The starting design is a nanobody modelled against a PadR N-terminal domain-containing transcription regulator from Actinomycetes. All structures and effects on binding described here are inferred by computation, and none has been measured.

Target sequence: MTGPTRAVLHVFLSADDVDHYGLAIGAATRLPSGTVHPILARLEGLDWLSSRWEDVDPADAGRPRRRLYRLTESGRTQARAAVAAADERRARLARRPALTPVQP

Starting nanobody: EVQLVESGGGVVQPGGSLRLSCAASGFTFSNNVMYWYRQAAGIERELIARILDASSIYYVDSVKGRFTISRDNSENTMYLQMNSLRAEDTGLYYCAALLLDPSSGRVGLYWGQGTLVTVSS

Co-folded model of the target and the binder:
């Protein structure tokens, strides 16, 4: 699992009560849209995410409709497992002889 | 450096109103999910409202219809208008933002210091 994919999954796991869109994920992870959108497409292809167009009239909202994403039930289970494994690997590396302080 | 600074807390009588503000800096405020939490003495912090934008707002049932969350992206500020205040609304009110923590590589809530709201006669 790549660092950017790990960060995107953390967004969904940390705020699973919000349907997210690409710009919001980019803002939270500090990743550019060119990095975020391929990750979302891949995760949706794995059925870890599902998506829908938001239910707004673009004329009333003053903007285009956004593509909203959420974890599927399978995706939530898979993302928790994958992130836990990646977090453990990062913690193990931080204990090596040229160590930096462990993150919270 | 990320900073979240709450203000607007105070002492009010039951039925009164207060308007809280959360001034944000050090991150791209627009498009971030922003939260209000509160904590009464001896209780865990509880989510009371969150906002992504005007079409994506959530309130916990106990404040629905009495509290209104909003944001002004040009001023990097989130607001909580609290009306019809009750004694059970007393507590320390925190704003929070969903952000990457570079030291852990995890995304989570980044907290302000809180502003105290006391509802008493």
């Amino acid at each position: 699992m790549t660092g950017p994919t790990r960060a995107v999954l953390h967004v969904f796991l940390s705020a699973d009560d919000v349907d997210h869109y690409g710009l919001a994920i980019g803002a939270a992870t500090r990743l550019p849209s060119g990095t975020v959108h391929p990750i979302l497409a891949r995760l949706e292809g794995l059925d870890w995410l599902s998506s829908r167009w938001e239910d707004v009239d673009p004329a009333d909202a003053g903007r285009p409709r956004r593509r909203l994403y959420r974890l599927t039930e399978s995706g939530r289970t898979q993302a928790r497992a994958a992130v836990a494994a990646a977090d453990e690997r990062r913690a193990r590396l931080a204990r090596r002889p040229a160590l930096t302080p462990v993150q919270p | 450096e990320v900073q979240l600074v709450e203000s607007g807390g105070g002492v009010v009588q039951p039925g009164g109103s207060l308007r809280l503000s959360c001034a944000a800096s050090g991150f791209t405020f627009s498009n971030n999910v922003m939260y209000w939490y509160r904590q009464a003495a001896g209780i865990e912090r509880e989510l009371i409202a969150r906002i992504l934008d005007a079409s994506s707002i959530y309130y916990v049932d106990s404040v629905k219809g009495r509290f209104t969350i909003s944001r002004d992206n040009s001023e990097n500020t989130m607001y909580l208008q609290m009306n019809s205040l009750r004694a059970e609304d007393t507590g320390l009110y925190y704003c929070a933002a969903l952000l990457l923590d570079p030291s852990s590589g995890r995304v989570g809530l980044y907290w302000g210091q809180g502003t105290l709201v006391t509802v008493s006669s």

Residues are numbered sequentially along each chain, without an antibody numbering scheme. The binder's CDR3 loop lies across the target's helices. Its Val107 rests on target His10 and Val11, its Arg106 forms a salt bridge with target Asp87, and its backbone hydrogen-bonds to target Arg6, Ser14, Ala28 and Arg90. CDR1 and CDR2 meet the target loop around Val18 and Tyr21, while binder Arg50 and Asp53 pair with target Asp17 and Arg66, respectively. Each round mutates the parent, meaning the best binder so far.

Round 1. What does P102R do in CDR3?

Result: The variant ranks lower and is dropped. In the parent, the backbone of Pro102 hydrogen-bonds to target Arg90. The variant cannot be placed reliably, so its contacts are unknown. Losing proline's rigidity may loosen the loop, and the added positive charge may sit poorly among the target's arginines.

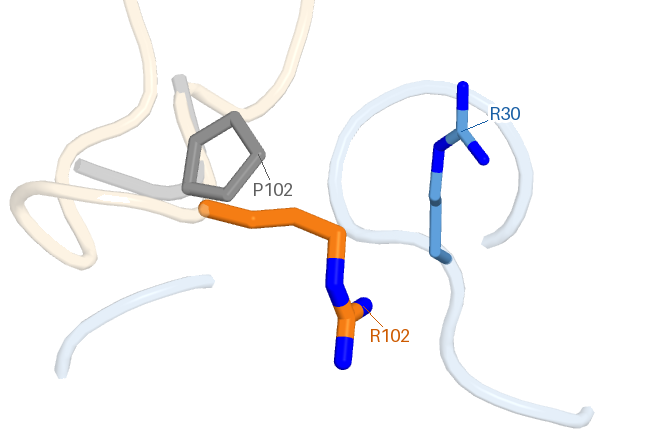
P102R near target Arg30, with the old side chain in gray, the new one in orange and target residues in blue. Only one of the repeated predictions is pictured each time, with dashes for its possible hydrogen bonds; the text follows the consensus of the predictions, so the two can differ.

Round 2. How does G26Q+L52F fare?

Result: Predicted binding is weaker, and the parent stays. Binder Gly26 only grazes target Arg30, whereas binder Leu52 lies against target Tyr21. A phenyl ring may be too bulky there, but no dependable binding geometry emerges, and either mutation could be responsible.

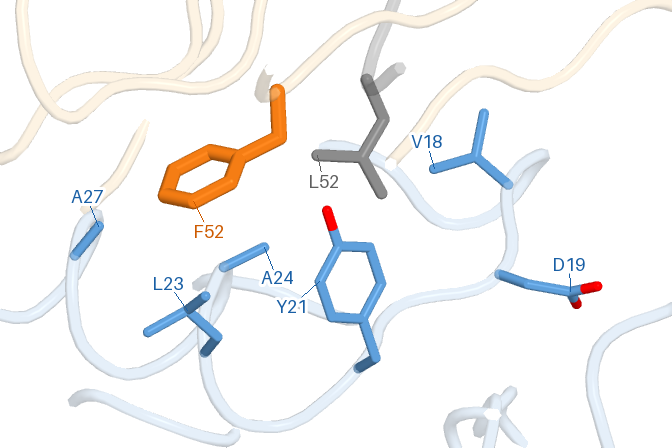
L52F among target Val18, Asp19, Tyr21, Leu23, Ala24 and Ala27.

Round 3. What follows from N32S+L98V?

Result: This pair ranks lower and is set aside. Binder Asn32 lightly touches target Ala27 and Ala28, and binder Leu98 skims a patch including target Val11, Ala15 and Ala28. Shorter side chains might fail to reach this surface, though the variant's position is too uncertain to tell.

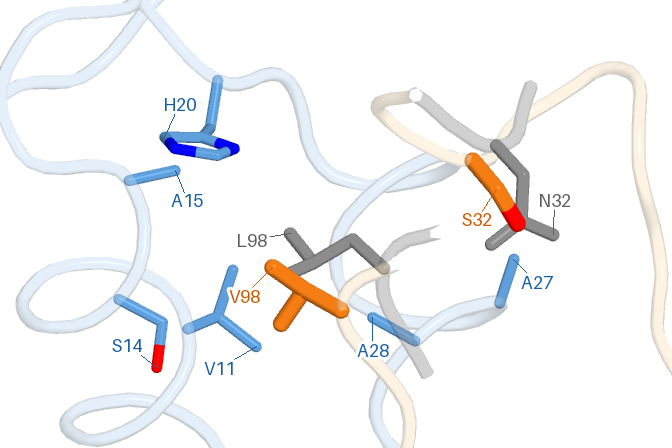
N32S+L98V with target Val11, Ser14, Ala15, His20, Ala27 and Ala28.

Round 4. What happens with P102R+G108P?

Result: Predicted binding is stronger, and the variant becomes the parent. Binder Arg102 gives up the backbone hydrogen bond to target Arg90 and sits near the like charge of target Arg30. Binder Pro108 brushes target Ser14, as the glycine did.

The whole nanobody also shifts. Its Val33 now meets target Ala24, its Leu47 meets target Val18, and its Arg50 trades the salt bridge with target Asp17 for a hydrogen bond to the backbone of target Asp19. Binder Asn31 leaves target Tyr21 and Leu23. Since P102R alone ranks lower, G108P makes the difference in this pairing, perhaps by stiffening CDR3 in a suitable shape.

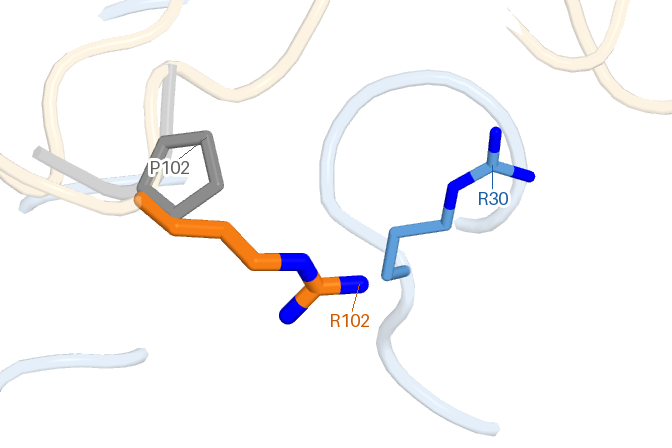
P102R beside target Arg30.

Round 5. Where does I57D+G105V rank?

Result: It ranks far lower, so the parent stands. Binder Ile57 has only glancing contact with target Arg63 and Arg66, as does binder Gly105 with target Arg6, Ala7, His10 and Arg90. Aspartate looks complementary to those first two arginines, yet the variant finds no convincing placement. One possibility is that branched valine cannot adopt a turn that glycine allows.

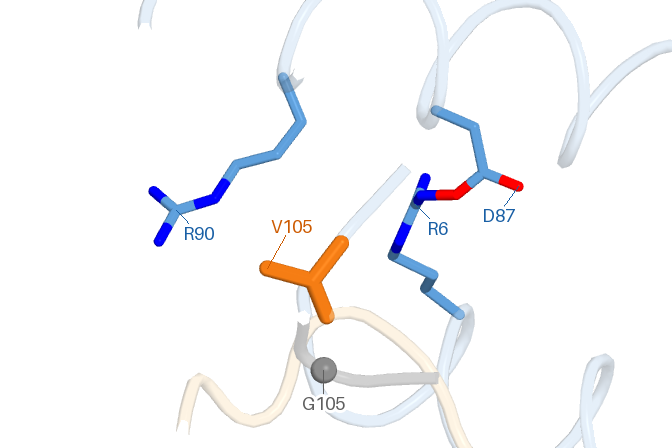
G105V with target Arg6, Asp87 and Arg90.

Round 6. What does R50F+S56H do in CDR2?

Result: Predicted binding is much weaker, and neither mutation is kept. The parent's Arg50 bonds to the backbone of target Asp19 and leans on target Tyr21, while its Ser56 hydrogen-bonds to target Arg66. Phenylalanine's side chain cannot donate a hydrogen bond, and histidine needs more room than serine. Either could matter, but the modelled complex is too uncertain to show which.

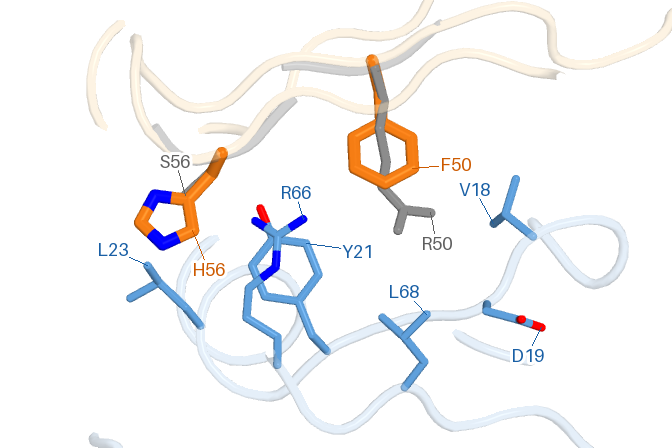
R50F+S56H laid onto the parent's pose, with target Val18, Asp19, Tyr21, Leu23, Arg66 and Leu68.

Round 7. How does N32W+V107T compare with the parent?

Result: The variant ranks lower and is discarded. Binder Trp32, like the asparagine before it, hardly engages the target. Binder Val107 nestles among target Ala7, His10, Val11 and Ala28, and threonine keeps most of that packing while hydrogen-bonding to the Ala7 backbone. Binder Leu98 and Leu100 gain packing, but binder Arg50 leaves target Tyr21. The gains may not repay the cost of burying a hydroxyl in a largely nonpolar site or leaving tryptophan with little to cover.

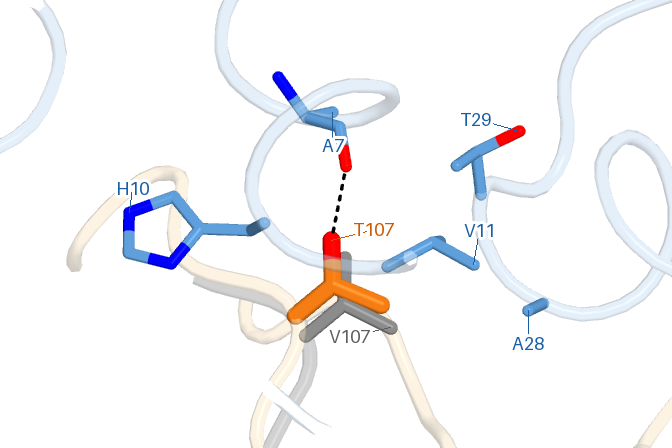
V107T among target Ala7, His10, Val11, Ala28 and Thr29.

Round 8. What is the effect of L98I+R106F?

Result: Predicted binding is far weaker, leaving the parent in place. Binder Leu98 rests on target Ala28. Binder Arg106, although close to target Arg6, lies along target His10 and forms the salt bridge with target Asp87. Phenylalanine cannot supply that charge pairing, a plausible cause of the drop. The variant has no trustworthy pose, however, and the altered branching at position 98 may contribute.

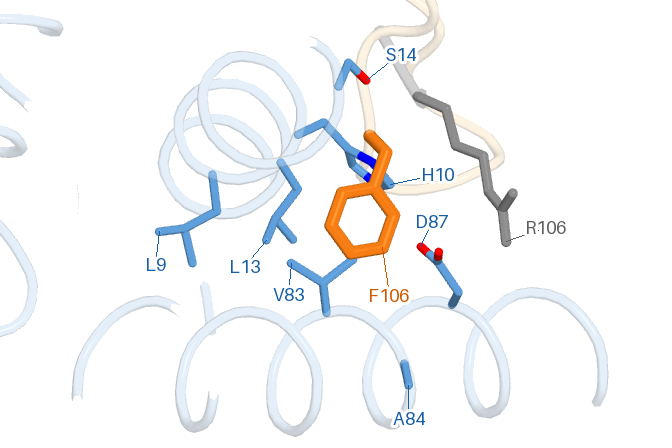
R106F laid onto the parent's pose, with target Leu9, His10, Leu13, Ser14, Val83, Ala84 and Asp87.

Round 9. What comes of Y35I in CDR1?

Result: The ranking is about the same, and the parent is retained. Binder Tyr35 just reaches target His20, while isoleucine makes no lasting contact. Elsewhere, binder Asn32 and the backbone of binder Leu47 gain hydrogen bonds to target Arg30 and Asp17, respectively, and binder Arg50 loses its packing on target Tyr21. The binder's tyrosine seems to contribute little in this parent.

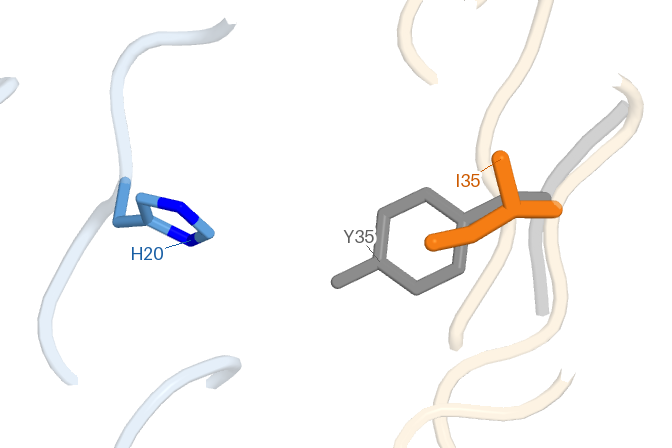
Y35I near target His20.

Round 10. How does F29I fare in the same loop?

Result: It ranks higher and is carried forward. Neither phenylalanine nor isoleucine at binder position 29 touches the target steadily, so direct contact does not explain the gain. Binder Asn32 gains a hydrogen bond to target Arg30, and binder Tyr35 and Leu98 settle onto target Val18 and Val11, respectively, although binder Arg50 leaves target Tyr21. Position 29 usually faces into a nanobody, so the smaller side chain may reshape CDR1 from beneath.

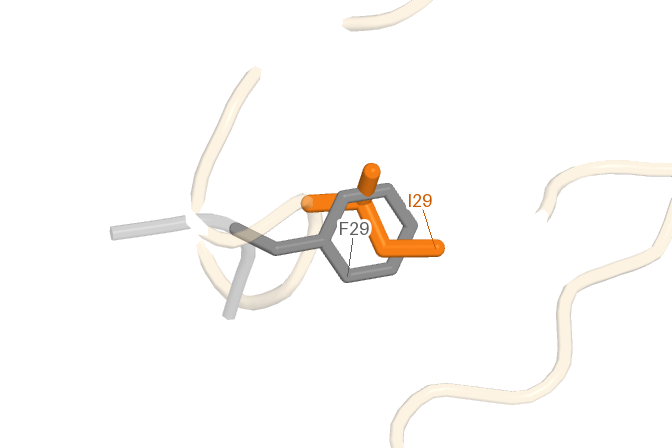
F29I, with no target residue close enough to be drawn.

Round 11. What does A54P+S56G do?

Result: Predicted binding is stronger, making this the new parent. Binder position 54 has no steady target contact before or after. Binder Gly56 gives up serine's hydrogen bonds to target Tyr21 and Arg66 and only skims them, while binder Arg50 regains its packing on Tyr21. Proline restricts the backbone and glycine permits unusual angles, so together they may favor a CDR2 turn that is worth more than the lost bonds.

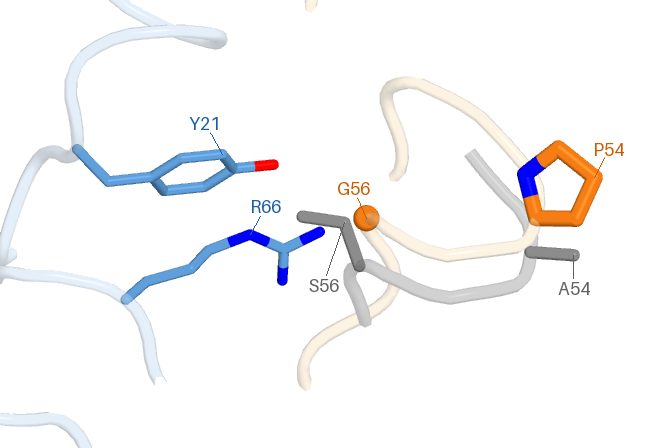
A54P+S56G with target Tyr21 and Arg66.

Round 12. Where does N32Q rank?

Result: It comes out roughly level with the parent and is not adopted. Binder Asn32 hydrogen-bonds to target Arg30, whereas the longer glutamine merely grazes target Ala27 and Arg30. The backbone bond from binder Asn31 to that arginine also disappears, suggesting that these bonds add little, perhaps because water can replace them.

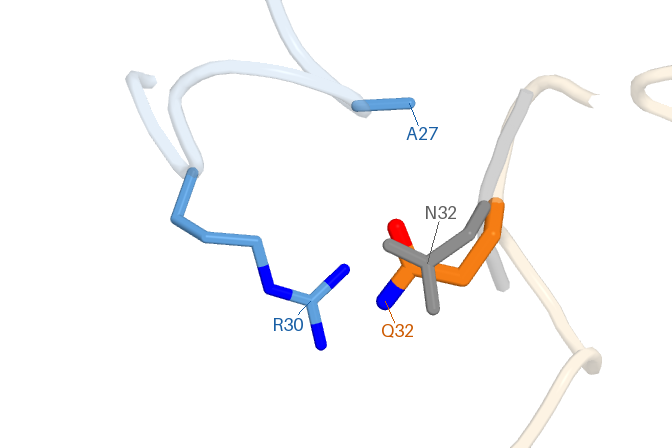
N32Q near target Ala27 and Arg30.

Round 13. What happens with G56S+L100S?

Result: The variant ranks far lower and is dropped. Binder Ser56 recovers its hydrogen bond to target Arg66. Binder Ser100 keeps leucine's backbone bond to target Ala28 but lies against target Thr29 instead of Arg30, and binder Tyr35 loses contact with target Val18. The cost could come from removing leucine's nonpolar surface, from straining the CDR2 turn, or from both.

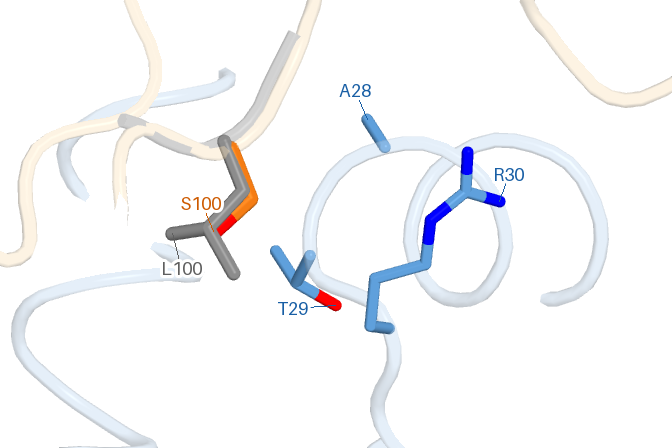
L100S with target Ala28, Thr29 and Arg30.

Round 14. How does L52I+R106K compare?

Result: Predicted binding is weaker, so the parent remains. Binder Leu52 covers target Leu23, Ala24 and Ala27, whereas isoleucine meets target Tyr21 and Ala24. Binder Lys106 still lies against target His10 and Asp87 and avoids target Arg6, but it lacks arginine's salt bridge. Binder Ser55 gains a hydrogen bond to target Arg66, and binder Arg50 leaves target Tyr21. Even conservative swaps change shape and reach, and either may be costly here.

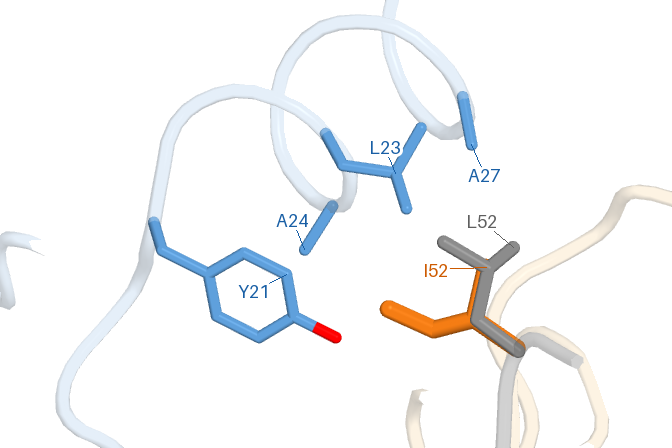
L52I among target Tyr21, Leu23, Ala24 and Ala27.

Round 15. What is the effect of R102E+V107F?

Result: This pair ranks much lower and is not kept. Binder Arg102 sits near target Arg30, with its backbone again bonded to target Arg90, so glutamate might be expected to relieve repulsion. Binder Val107, however, occupies the site between target Ala7, His10, Val11 and Ala28, where phenylalanine may not fit. Without a reliable pose or separate variants, the blame stays uncertain.

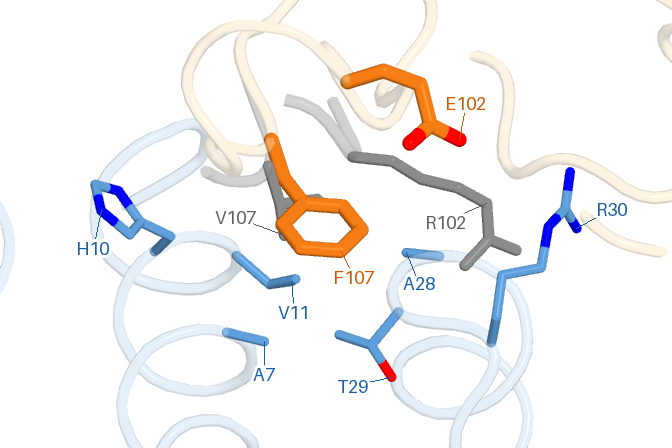
R102E+V107F with target Ala7, His10, Val11, Ala28, Thr29 and Arg30.

Round 16. What follows from L52I+G56S?

Result: Predicted binding is far weaker, and the parent holds. Binder Ile52 keeps target Leu23 and Ala24 but exchanges Ala27 for Tyr21. Binder Ser56 hydrogen-bonds to target Arg66, while the backbone of binder Ser55 loses its bond to that residue. Both variants that restore Ser56 fall sharply, which suggests that glycine suits the turn containing Pro54, although G56S is never tested alone.

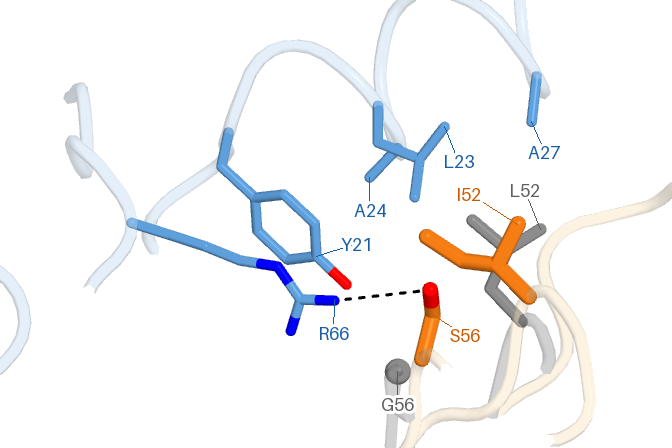
L52I+G56S with target Tyr21, Leu23, Ala24, Ala27 and Arg66.

The best design overall is the parent from round 11, carrying F29I+A54P+S56G+P102R+G108P. It ranks far higher than the start, and its interface is predicted with moderate confidence.

Final nanobody: EVQLVESGGGVVQPGGSLRLSCAASGFTISNNVMYWYRQAAGIERELIARILDPSGIYYVDSVKGRFTISRDNSENTMYLQMNSLRAEDTGLYYCAALLLDRSSGRVPLYWGQGTLVTVSS

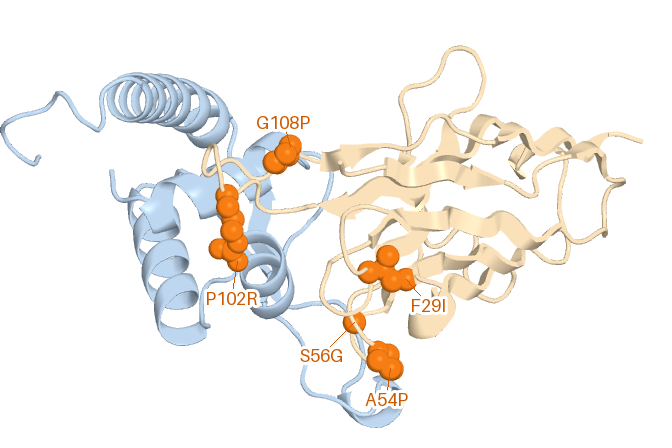
The final complex, with the target in pale blue, the binder in pale orange and side chains that differ from the start as orange spheres.

Against this target, the predictions favor a CDR3 whose backbone bonds to target Arg6, Ser14, Ala28 and Arg90. That loop carries a compact nonpolar Val107 against target Ala7, His10, Val11 and Ala28, leucines at 98 and 100, and an Arg106 that reaches target Asp87. In CDR2 they favor Arg50 as a hydrogen-bond donor to the backbone of target Asp19, and Leu52 across target Leu23, Ala24 and Ala27. Binder Tyr35 and Leu47 cover target Val18, and binder Tyr37 bonds to target Asp17.

The predicted gains come with residues that scarcely touch the target and probably shape the binder's loops: Ile29, Pro108 alongside Arg102, and Pro54 together with Gly56. The cautions are less certain, since most rest on paired mutations. The predictions lean against bulk at binder positions 105 and 107, polar replacements at 100 and 107, replacing Arg50, Leu52 or Arg106, and giving up Gly56 for a side-chain hydrogen bond.